Nanobody variants against a bacterial nucleotidyl transferase domain protein

The target is a bacterial protein containing a polymerase nucleotidyl transferase domain. The site on it is mostly helical, formed by a stretch near the N-terminus, a second stretch further along the chain, and adjoining loops.

Target sequence: MPDILTIKNIVEPIARLYGVKRLYLFGSYAKGTADEKSDIDLLVEKGKPMSLLKLSGMRQMVEEALNISVDLVTTTGIEEEFQREIEGTEILLYEE

Starting nanobody: QWQLVESGGGLVQAGGSLRLSCTASGFTSPPPMIGWYRQTAGNEREWVAFIFSTGATVYADSVKGRFTISRDNAKNTVYLQMNSLKPEDTAVYYCAAFYSRRSRRGRPYEYWGQGTPVTVSS

Here is the predicted structure of the unmutated complex.
């Protein structure tokens, strides 16, 4: 399992390439409870609109670099209950 | 064995230029992303520039417009052309590649060179 610094090192250049405003880690990796089967959960704050095709391309590039399943969620697509669940546990990985 | 070897570092006056090279050996295909980090004493490594298997390039804001990353696939070599160097560019520069095997889940393979020091005098 990669540590958070390794995840950050990999996703920063990718986040810059895709022009996102901020990228956060959440879920088990952010809480320190991840195991070998855990997905990497990423929350994207878009600076400008991104098509579903572009989002899928970003997810695929991160998955190829990390060799781990990635769940990529945008801030505009999250529900209030979900946001309350992750609030305070997310880790900032990239900011433009 | 899979190795990255940097070269081209040295001492240069501010405003000058250097070209760093990173030669990859033992790799059977280009890594998904390969590029450069730098580290000053007492600080964490910071990314500088990357080139992806697609050919796309990306640069940290502090070097954009001054540095250019390129790749020669025939030589398995990545270059960092550093122009208009500033004393703030003084660091040890590391080549890094991140590579995953398609048939496995697990840790990404991180490959790091040993570093090549760059000193920019004022």
């Amino acid at each position: 399992m990669p540590d958070i610094l390794t995840i950050k090192n990999i996703v920063e250049p990718i986040a810059r390439l895709y022009g996102v405003k901020r990228l956060y880690l959440f879920g088990s990796y952010a809480k320190g409870t991840a195991d070998e089967k855990s997905d990497i959960d990423l929350l994207v704050e878009k600076g400008k609109p991104m098509s579903l095709l572009k989002l899928s391309g970003m997810r695929q590039m991160v998955e190829e670099a990390l060799n781990i399943s990635v769940d990529l969620v945008t801030t505009t697509g999250i529900e209030e209950e979900f946001q309350r669940e992750i609030e305070g546990t997310e880790i900032l990985l990239y900011e433009e | 064995q899979w190795q990255l070897v940097e070269s081209g570092g040295g001492l240069v006056q501010a405003g000058g230029s250097l070209r760093l090279s990173c030669t990859a050996s033992g790799f059977t295909s280009p890594p998904p992303m390969i590029g450069w980090y730098r580290q000053t004493a007492g600080n964490e490594r910071e990314w500088v520039a990357f080139i992806f298997s697609t050919g796309a390039t990306v640069y940290a804001d502090s070097v954009k417009g001054r540095f250019t990353i390129s790749r020669d696939n025939a030589k398995n070599t990545v270059y960092l052309q550093m122009n208009s160097l500033k004393p703030e560019d003084t660091a040890v520069y590391y080549c890094a590649a991140f590579y995953s095997r398609r048939s496995r889940r697990g840790r990404p393979y991180e490959y790091w060179g040993q570093g090549t020091p760059v000193t920019v005098s004022s």

Numbering is sequential along each chain and follows no antibody scheme. All structures here are computed, and every effect on binding is a judgment drawn from a predicted interface, with nothing measured. Each round makes substitutions in the running best binder, initially the starting nanobody.

What happens with tyrosine in place of Phe50 and serine in place of Thr57? In CDR2, Phe50 rests on target Pro13, while Thr57 grazes target Leu17. Predicted binding is reduced, and the starting design stays. The variant cannot be placed reliably on the target. An added hydroxyl may suit the nonpolar proline contact poorly, though either substitution could be responsible.

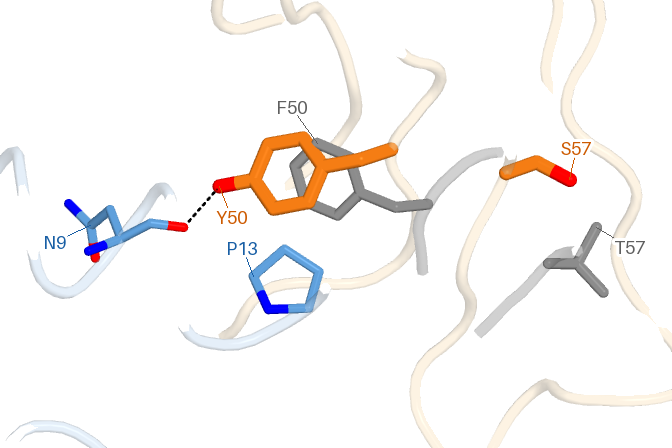
Tyrosine at 50 and serine at 57 near target Asn9 and Pro13, with old side chains gray, new ones orange and target residues blue. The close-ups each come from a single predicted structure, whose polar contacts are dashed; a bond that most other predictions lack is treated as absent in the text.

How does the binder fare with aspartate in place of both Met33 and Phe52? Met33 in CDR1 contacts target Ile10, Pro13 and Ile14, and Phe52 in CDR2 covers target Pro13, Ile14, Leu17 and Met61. The calculation disfavors the pair. No dependable complex emerges, plausibly because burying carboxylates against a hydrophobic patch strips them of water without offering a partner.

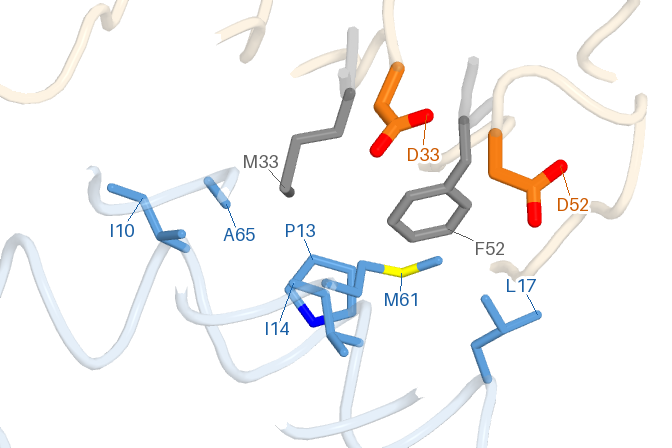
Aspartates at 33 and 52, with target Ile10, Pro13, Ile14, Leu17 and Met61.

What about leucine in place of Val58 and lysine in place of Arg107? Val58 in CDR2 lies against target Pro13, Arg16 and Leu17, and Arg107 in CDR3 just reaches target Met1. This variant is predicted to bind more weakly. Its placement is uncertain, but since both substitutions preserve chemical character, side-chain shape may matter.

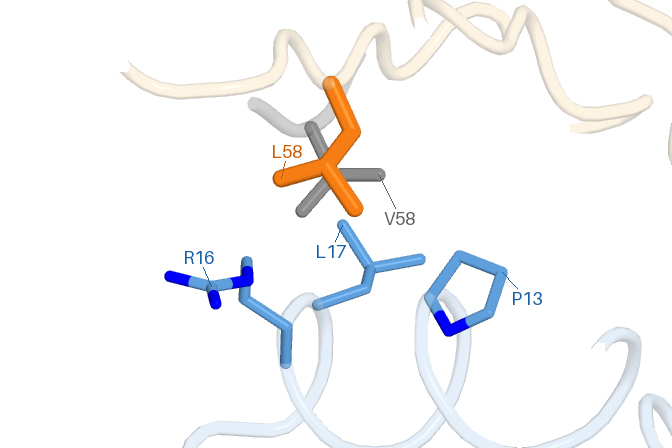
Leucine at 58 beside target Pro13, Arg16 and Leu17.

What follows from glycine in place of Tyr99, threonine in place of Arg104 and glutamate in place of Arg107? Of these CDR3 residues, the first two have no stable target contact, and Arg107 only brushes target Met1. Predicted binding is reduced. There is no trustworthy pose, and the old contacts do not explain the loss.

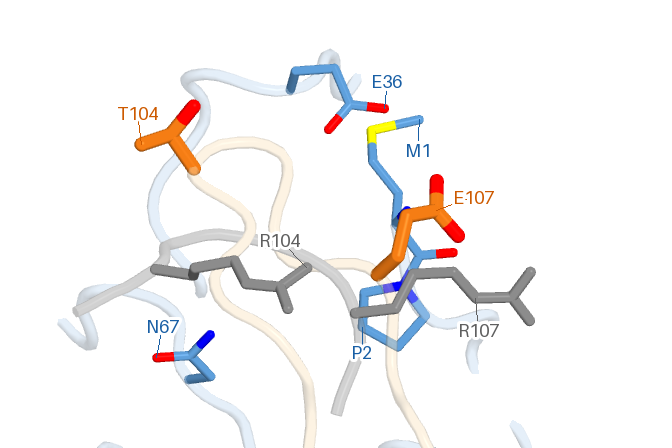
Glutamate at 107 and threonine at 104, overlaid on the earlier pose with target Met1, Pro2, Glu36 and Asn67.

How do valine in place of Met33 and histidine in place of Arg105 compare with the start? Met33 spans target Ile10, Pro13 and Ile14, whereas Arg105 in CDR3 has no lasting contact. A weaker binder is expected. The complex is unresolved, but short, branched valine may fail to cover the patch that methionine reaches.

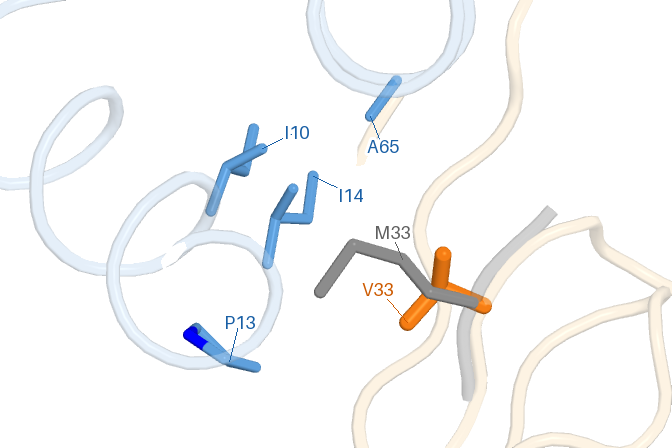
Valine at 33, overlaid on the earlier pose with target Ile10, Pro13, Ile14 and Ala65.

What is the effect of tryptophan in place of Phe50 and glutamine in place of Ser100? Phe50 meets target Pro13, while Ser100 in CDR3 hydrogen-bonds to the backbone of target Glu64 and touches target Asn67. The variant is disfavored by the calculation, leaving the start as the running best. It finds no convincing placement, perhaps because one or both larger side chains crowd the interface.

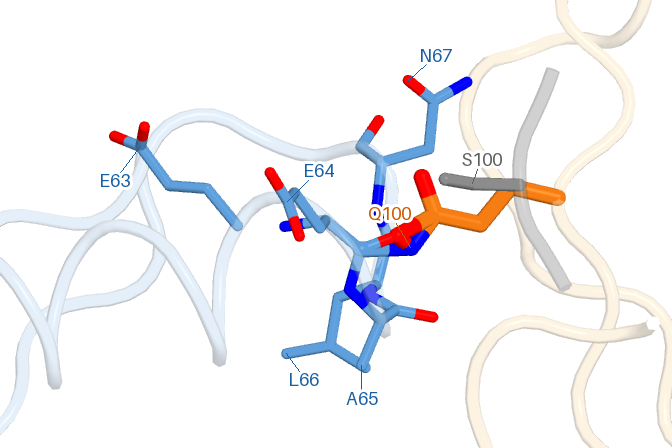
Glutamine at 100 alongside target residues Glu63 through Asn67.

What comes of glycine in place of Tyr99, leucine in place of Arg101 and arginine in place of Gly106? In CDR3, Arg101 grazes target Asn67, and the other two make no consistent contact. Predicted binding is improved, and all three enter the running best. Gly99 forms a backbone-to-backbone hydrogen bond with target Ala65, Leu101 has no stable contact, and Arg106 brushes target Asn67. Binder Met33 gains contact with target Ala65, while binder Glu110 stops packing against target Thr6. Glycine may let the loop approach the helix, although it was not enough alongside the earlier changes at 104 and 107.

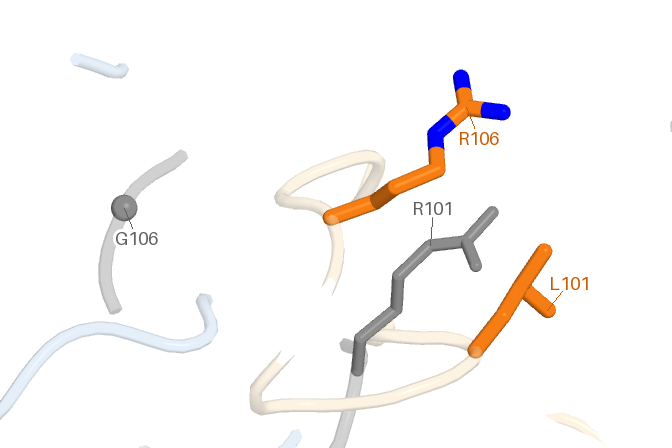
Arginine at 106 and leucine at 101, with the previous binder overlaid on the variant's pose and no target residue close enough to draw.

How does this design respond to methionine in place of Phe98 and threonine in place of Ser100? These CDR3 residues lie against target Ile10 and Asn67, respectively. It is predicted to bind much more weakly. No reliable pose remains. Branching at 100 or a flexible chain at 98 might unsettle the loop, but their effects cannot be separated.

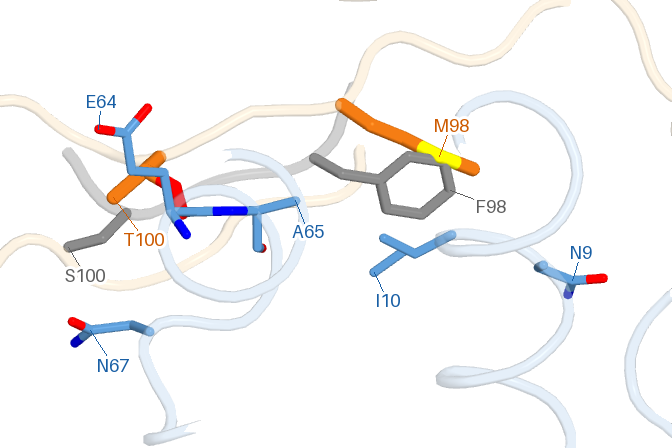
Threonine at 100 and methionine at 98, with target Asn9, Ile10, Glu64, Ala65 and Asn67.

What happens with tyrosine in place of both Phe50 and Val58? Both touch target Pro13, and Val58 also meets target Arg16 and Leu17. The calculation strongly disfavors this pair. The binder's position becomes uncertain, and a reasonable inference is that the extra bulk and hydroxyls fit poorly against the helix.

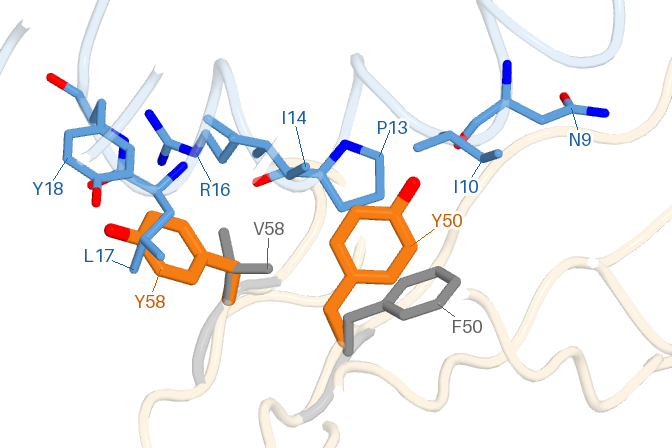
Tyrosines at 50 and 58, overlaid on the earlier pose with target residues including Pro13, Arg16 and Leu17.

What about valine in place of Pro32 and glycine in place of Arg106? Pro32 in CDR1 contacts target Glu64, and Arg106 skims target Asn67. Predicted binding is greatly improved, making this the running best. Val32 reaches both Glu64 and Ala65 of the target, while Gly106 still skims Asn67. Binder Met33 loses target Ala65, and binder Ala56 loses target Leu17. Valine's wider contact and freer backbone may explain the gain, though restoring glycine could contribute.

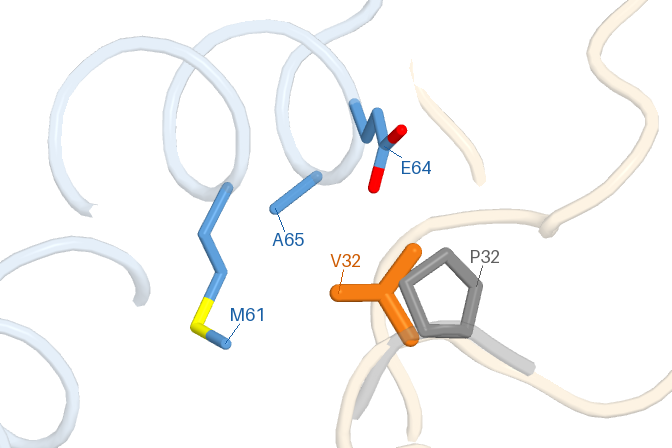
Valine at 32 near target Met61, Glu64 and Ala65.

How do glutamate in place of Val58 and histidine in place of Arg107 fare? Val58 sits on target Pro13, Arg16 and Leu17, and Arg107 now lightly touches target Asn67. The result is expected to be a weaker binder. Glu58 keeps target Arg16 and Leu17 but loses Pro13, His107 has no stable contact, and binder Glu44 picks up target Leu5. Losing nonpolar contact with the proline is a plausible cost.

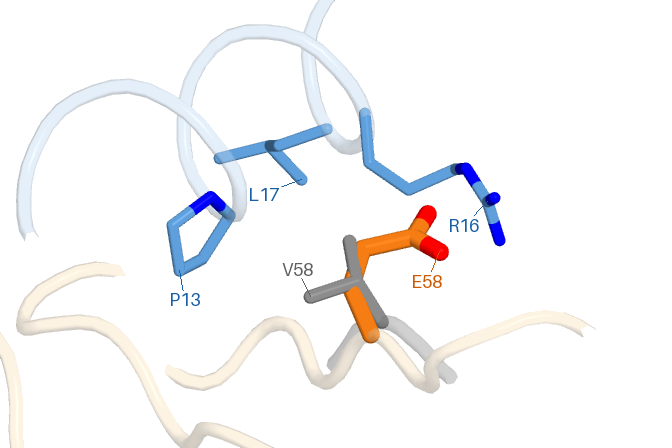
Glutamate at 58 with target Pro13, Arg16 and Leu17.

What if glutamate in place of Val58 comes with threonine in place of Gly106? Valine has the same contacts as before, and Gly106 grazes target Asn67. Predicted binding is again reduced. Glu58 now forms a salt bridge with target Arg16 but still loses Pro13, and Thr106 makes no lasting contact. The two rounds suggest that charge pairing does not repay the loss of valine's fit, though neither isolates it.

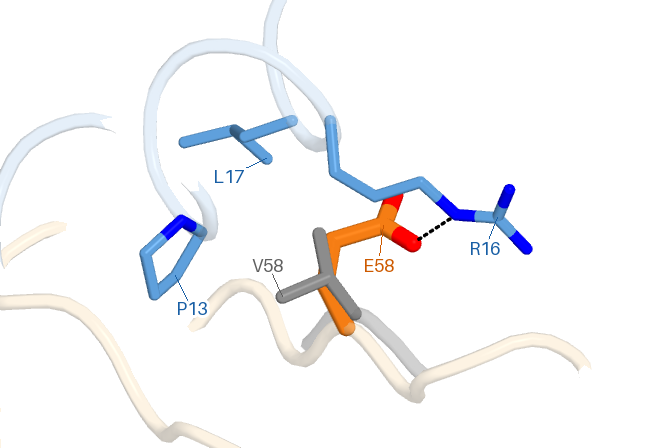
Glutamate in place of Val58 beside target Pro13, Arg16 and Leu17.

What results from serine in place of Phe98 and asparagine in place of Ser100? Phe98 leans on target Ile10, while Ser100 by now only brushes target Glu64. The calculation favors the pair, and both join the running best. The new residues keep those same contacts, but binder Tyr109 gains a hydrogen bond to the backbone of target Met1 and packing against target Met1 and Thr6. The benefit may be indirect, with a smaller residue at 98 letting CDR3 settle by the target's N-terminus.

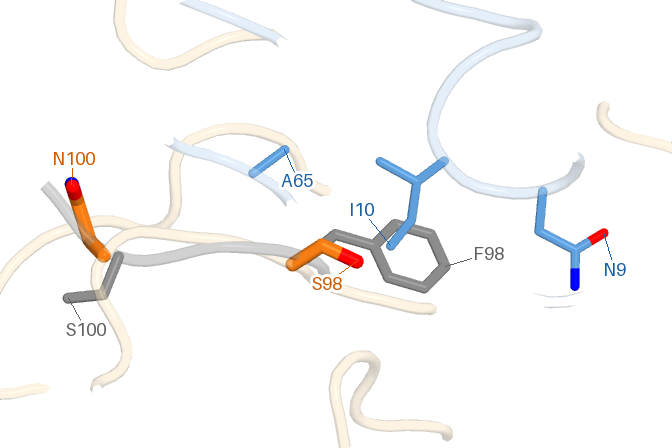
Serine at 98 and asparagine at 100, with target Asn9, Ile10 and Ala65.

How does the binder take lysine in place of Ser98, alanine in place of Ser103 and glutamine in place of Tyr109? Within CDR3, Ser98 touches target Ile10 and Ser103 grazes target Asn67. Tyr109 hydrogen-bonds to target Met1 and lies against Met1, Pro2, Thr6 and Ile68. Predicted binding is sharply reduced. Lys98 and Ala103 retain their contacts, but Gln109 holds none steadily. The pose shifts, with binder Met33 leaving target Ile10 and binder Glu110 leaving target Thr6. Removing the broad aromatic ring is the likeliest cause.

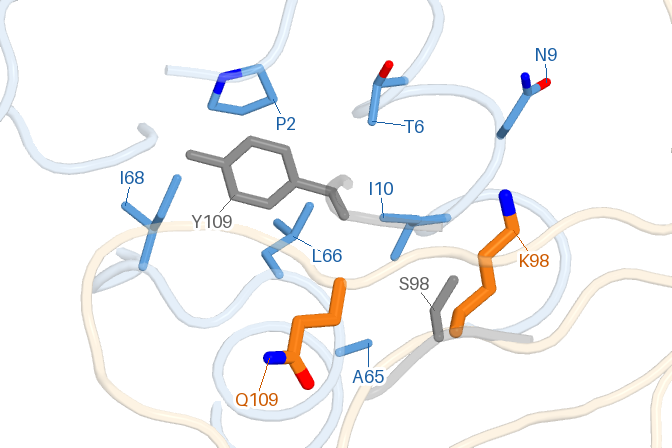
Glutamine at 109 and lysine at 98, with target residues including Pro2, Thr6, Ile10 and Ile68.

What is the effect of alanine in place of Val32 and aspartate in place of Glu110? Val32 contacts target Glu64 and Ala65, and Glu110 in CDR3 contacts target Thr6 and Ile10. A much weaker binder is expected. In a shifted pose, Ala32 meets target Pro13 instead, and Asp110 has no stable partner. Binder Tyr59 loses its backbone hydrogen bond to target Arg16, and binder Tyr109 lets go of target Met1. Both side chains are shorter, so lost reach probably matters.

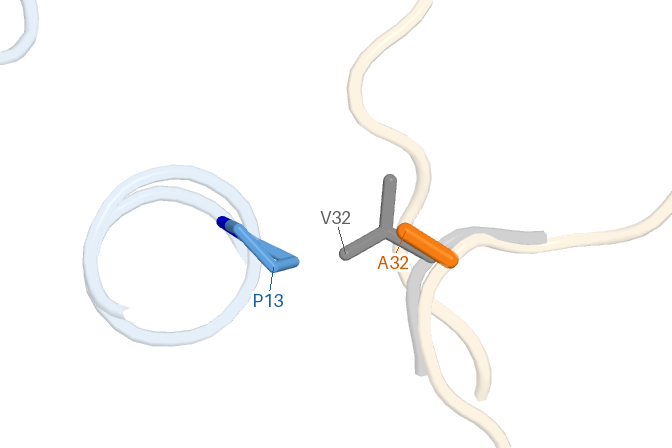
Alanine at 32 near target Pro13, with the previous binder overlaid on the variant's pose.

What comes of tyrosine in place of Phe50 and tryptophan in place of Leu101? Phe50 rests on target Pro13, and Leu101 now just reaches target Asn67. This variant is strongly disfavored by the calculation. Both contacts persist, but in the binder's framework Tyr37 loses its hydrogen bond and packing with target Asn9, and Trp47 loses target Glu12. The hydroxyl may displace these neighbors, which would fit the losses in every round with Tyr50.

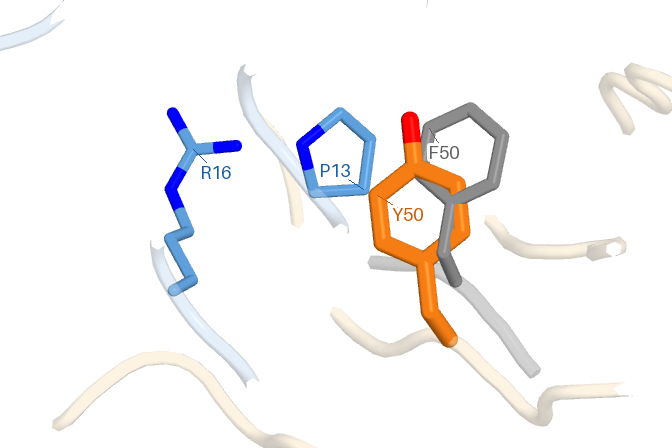
Tyrosine at 50 beside target Pro13 and Arg16.

What about histidine in place of Tyr59, methionine in place of Ser98 and aspartate in place of Glu110? Tyr59 in CDR2 hydrogen-bonds through its backbone to target Arg16, Ser98 touches target Ile10, and Glu110 meets target Thr6 and Ile10. The design is predicted to bind more weakly. Met98 keeps its contact, but His59 only grazes target Arg16 and Asp110 again disengages, suggesting that aspartate is too short here.

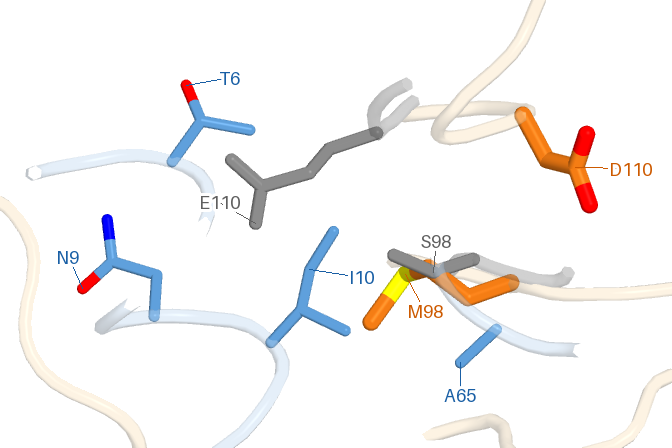
Methionine at 98 and aspartate at 110, with target Thr6, Asn9, Ile10 and Ala65.

What follows from proline in place of Val32, tyrosine in place of Gly99 and arginine in place of Tyr109? Val32 touches target Glu64 and Ala65, Gly99 bonds to the backbone of target Ala65, and Tyr109 engages target Met1, Pro2, Thr6 and Ile68. Predicted binding is greatly reduced, and the running best stands. No credible complex is obtained, possibly because several supports are disturbed together.

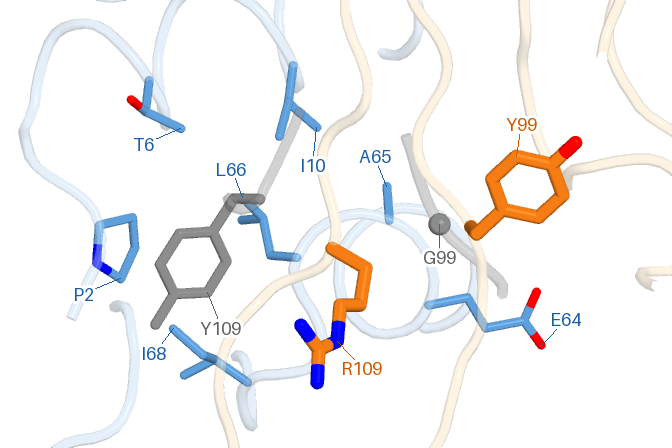
Arginine at 109 and tyrosine at 99, with target residues including Pro2, Thr6, Glu64, Ala65 and Ile68.

The best design overall comes from the thirteenth round and is predicted to bind far more tightly than the start, with a confidently modelled interface. It carries Val32, Ser98, Gly99, Asn100 and Leu101.

Its sequence: QWQLVESGGGLVQAGGSLRLSCTASGFTSPPVMIGWYRQTAGNEREWVAFIFSTGATVYADSVKGRFTISRDNAKNTVYLQMNSLKPEDTAVYYCAASGNLRSRRGRPYEYWGQGTPVTVSS

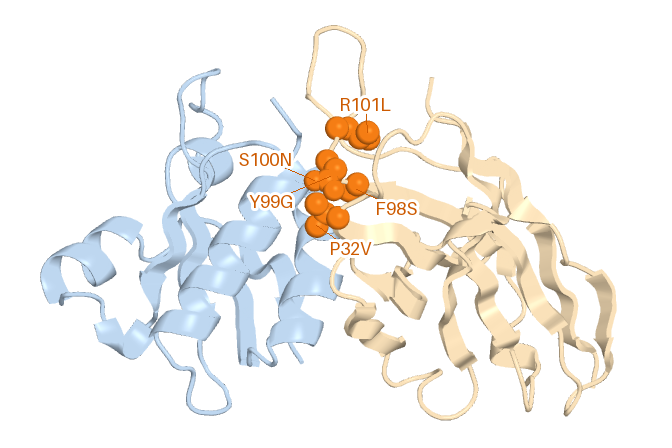
The whole final complex, with the target pale blue, the binder pale orange and side chains that differ from the start as orange spheres.

The predictions favor a nonpolar core of binder Met33, Phe50, Phe52 and Val58 over target Ile10, Pro13, Ile14, Leu17 and Met61. Around it, binder Tyr37 hydrogen-bonds to target Asn9, and binder Trp47 covers target Glu12, Pro13 and Arg16. That arginine also takes a salt bridge from binder Asp61 and a backbone hydrogen bond from binder Tyr59.

At target Glu64 and Ala65, the calculations prefer a compact hydrophobic valine at binder position 32 and glycine at 99. Toward the target's N-terminus, they prefer a small serine at binder position 98, an aromatic tyrosine at 109 and the length of glutamate at 110. They disfavor variants with acidic residues in the core, larger side chains at 50 or 58, shorter ones at 32, 33 or 110, or no ring at 109. Because every round combines substitutions, each single-position preference remains an inference.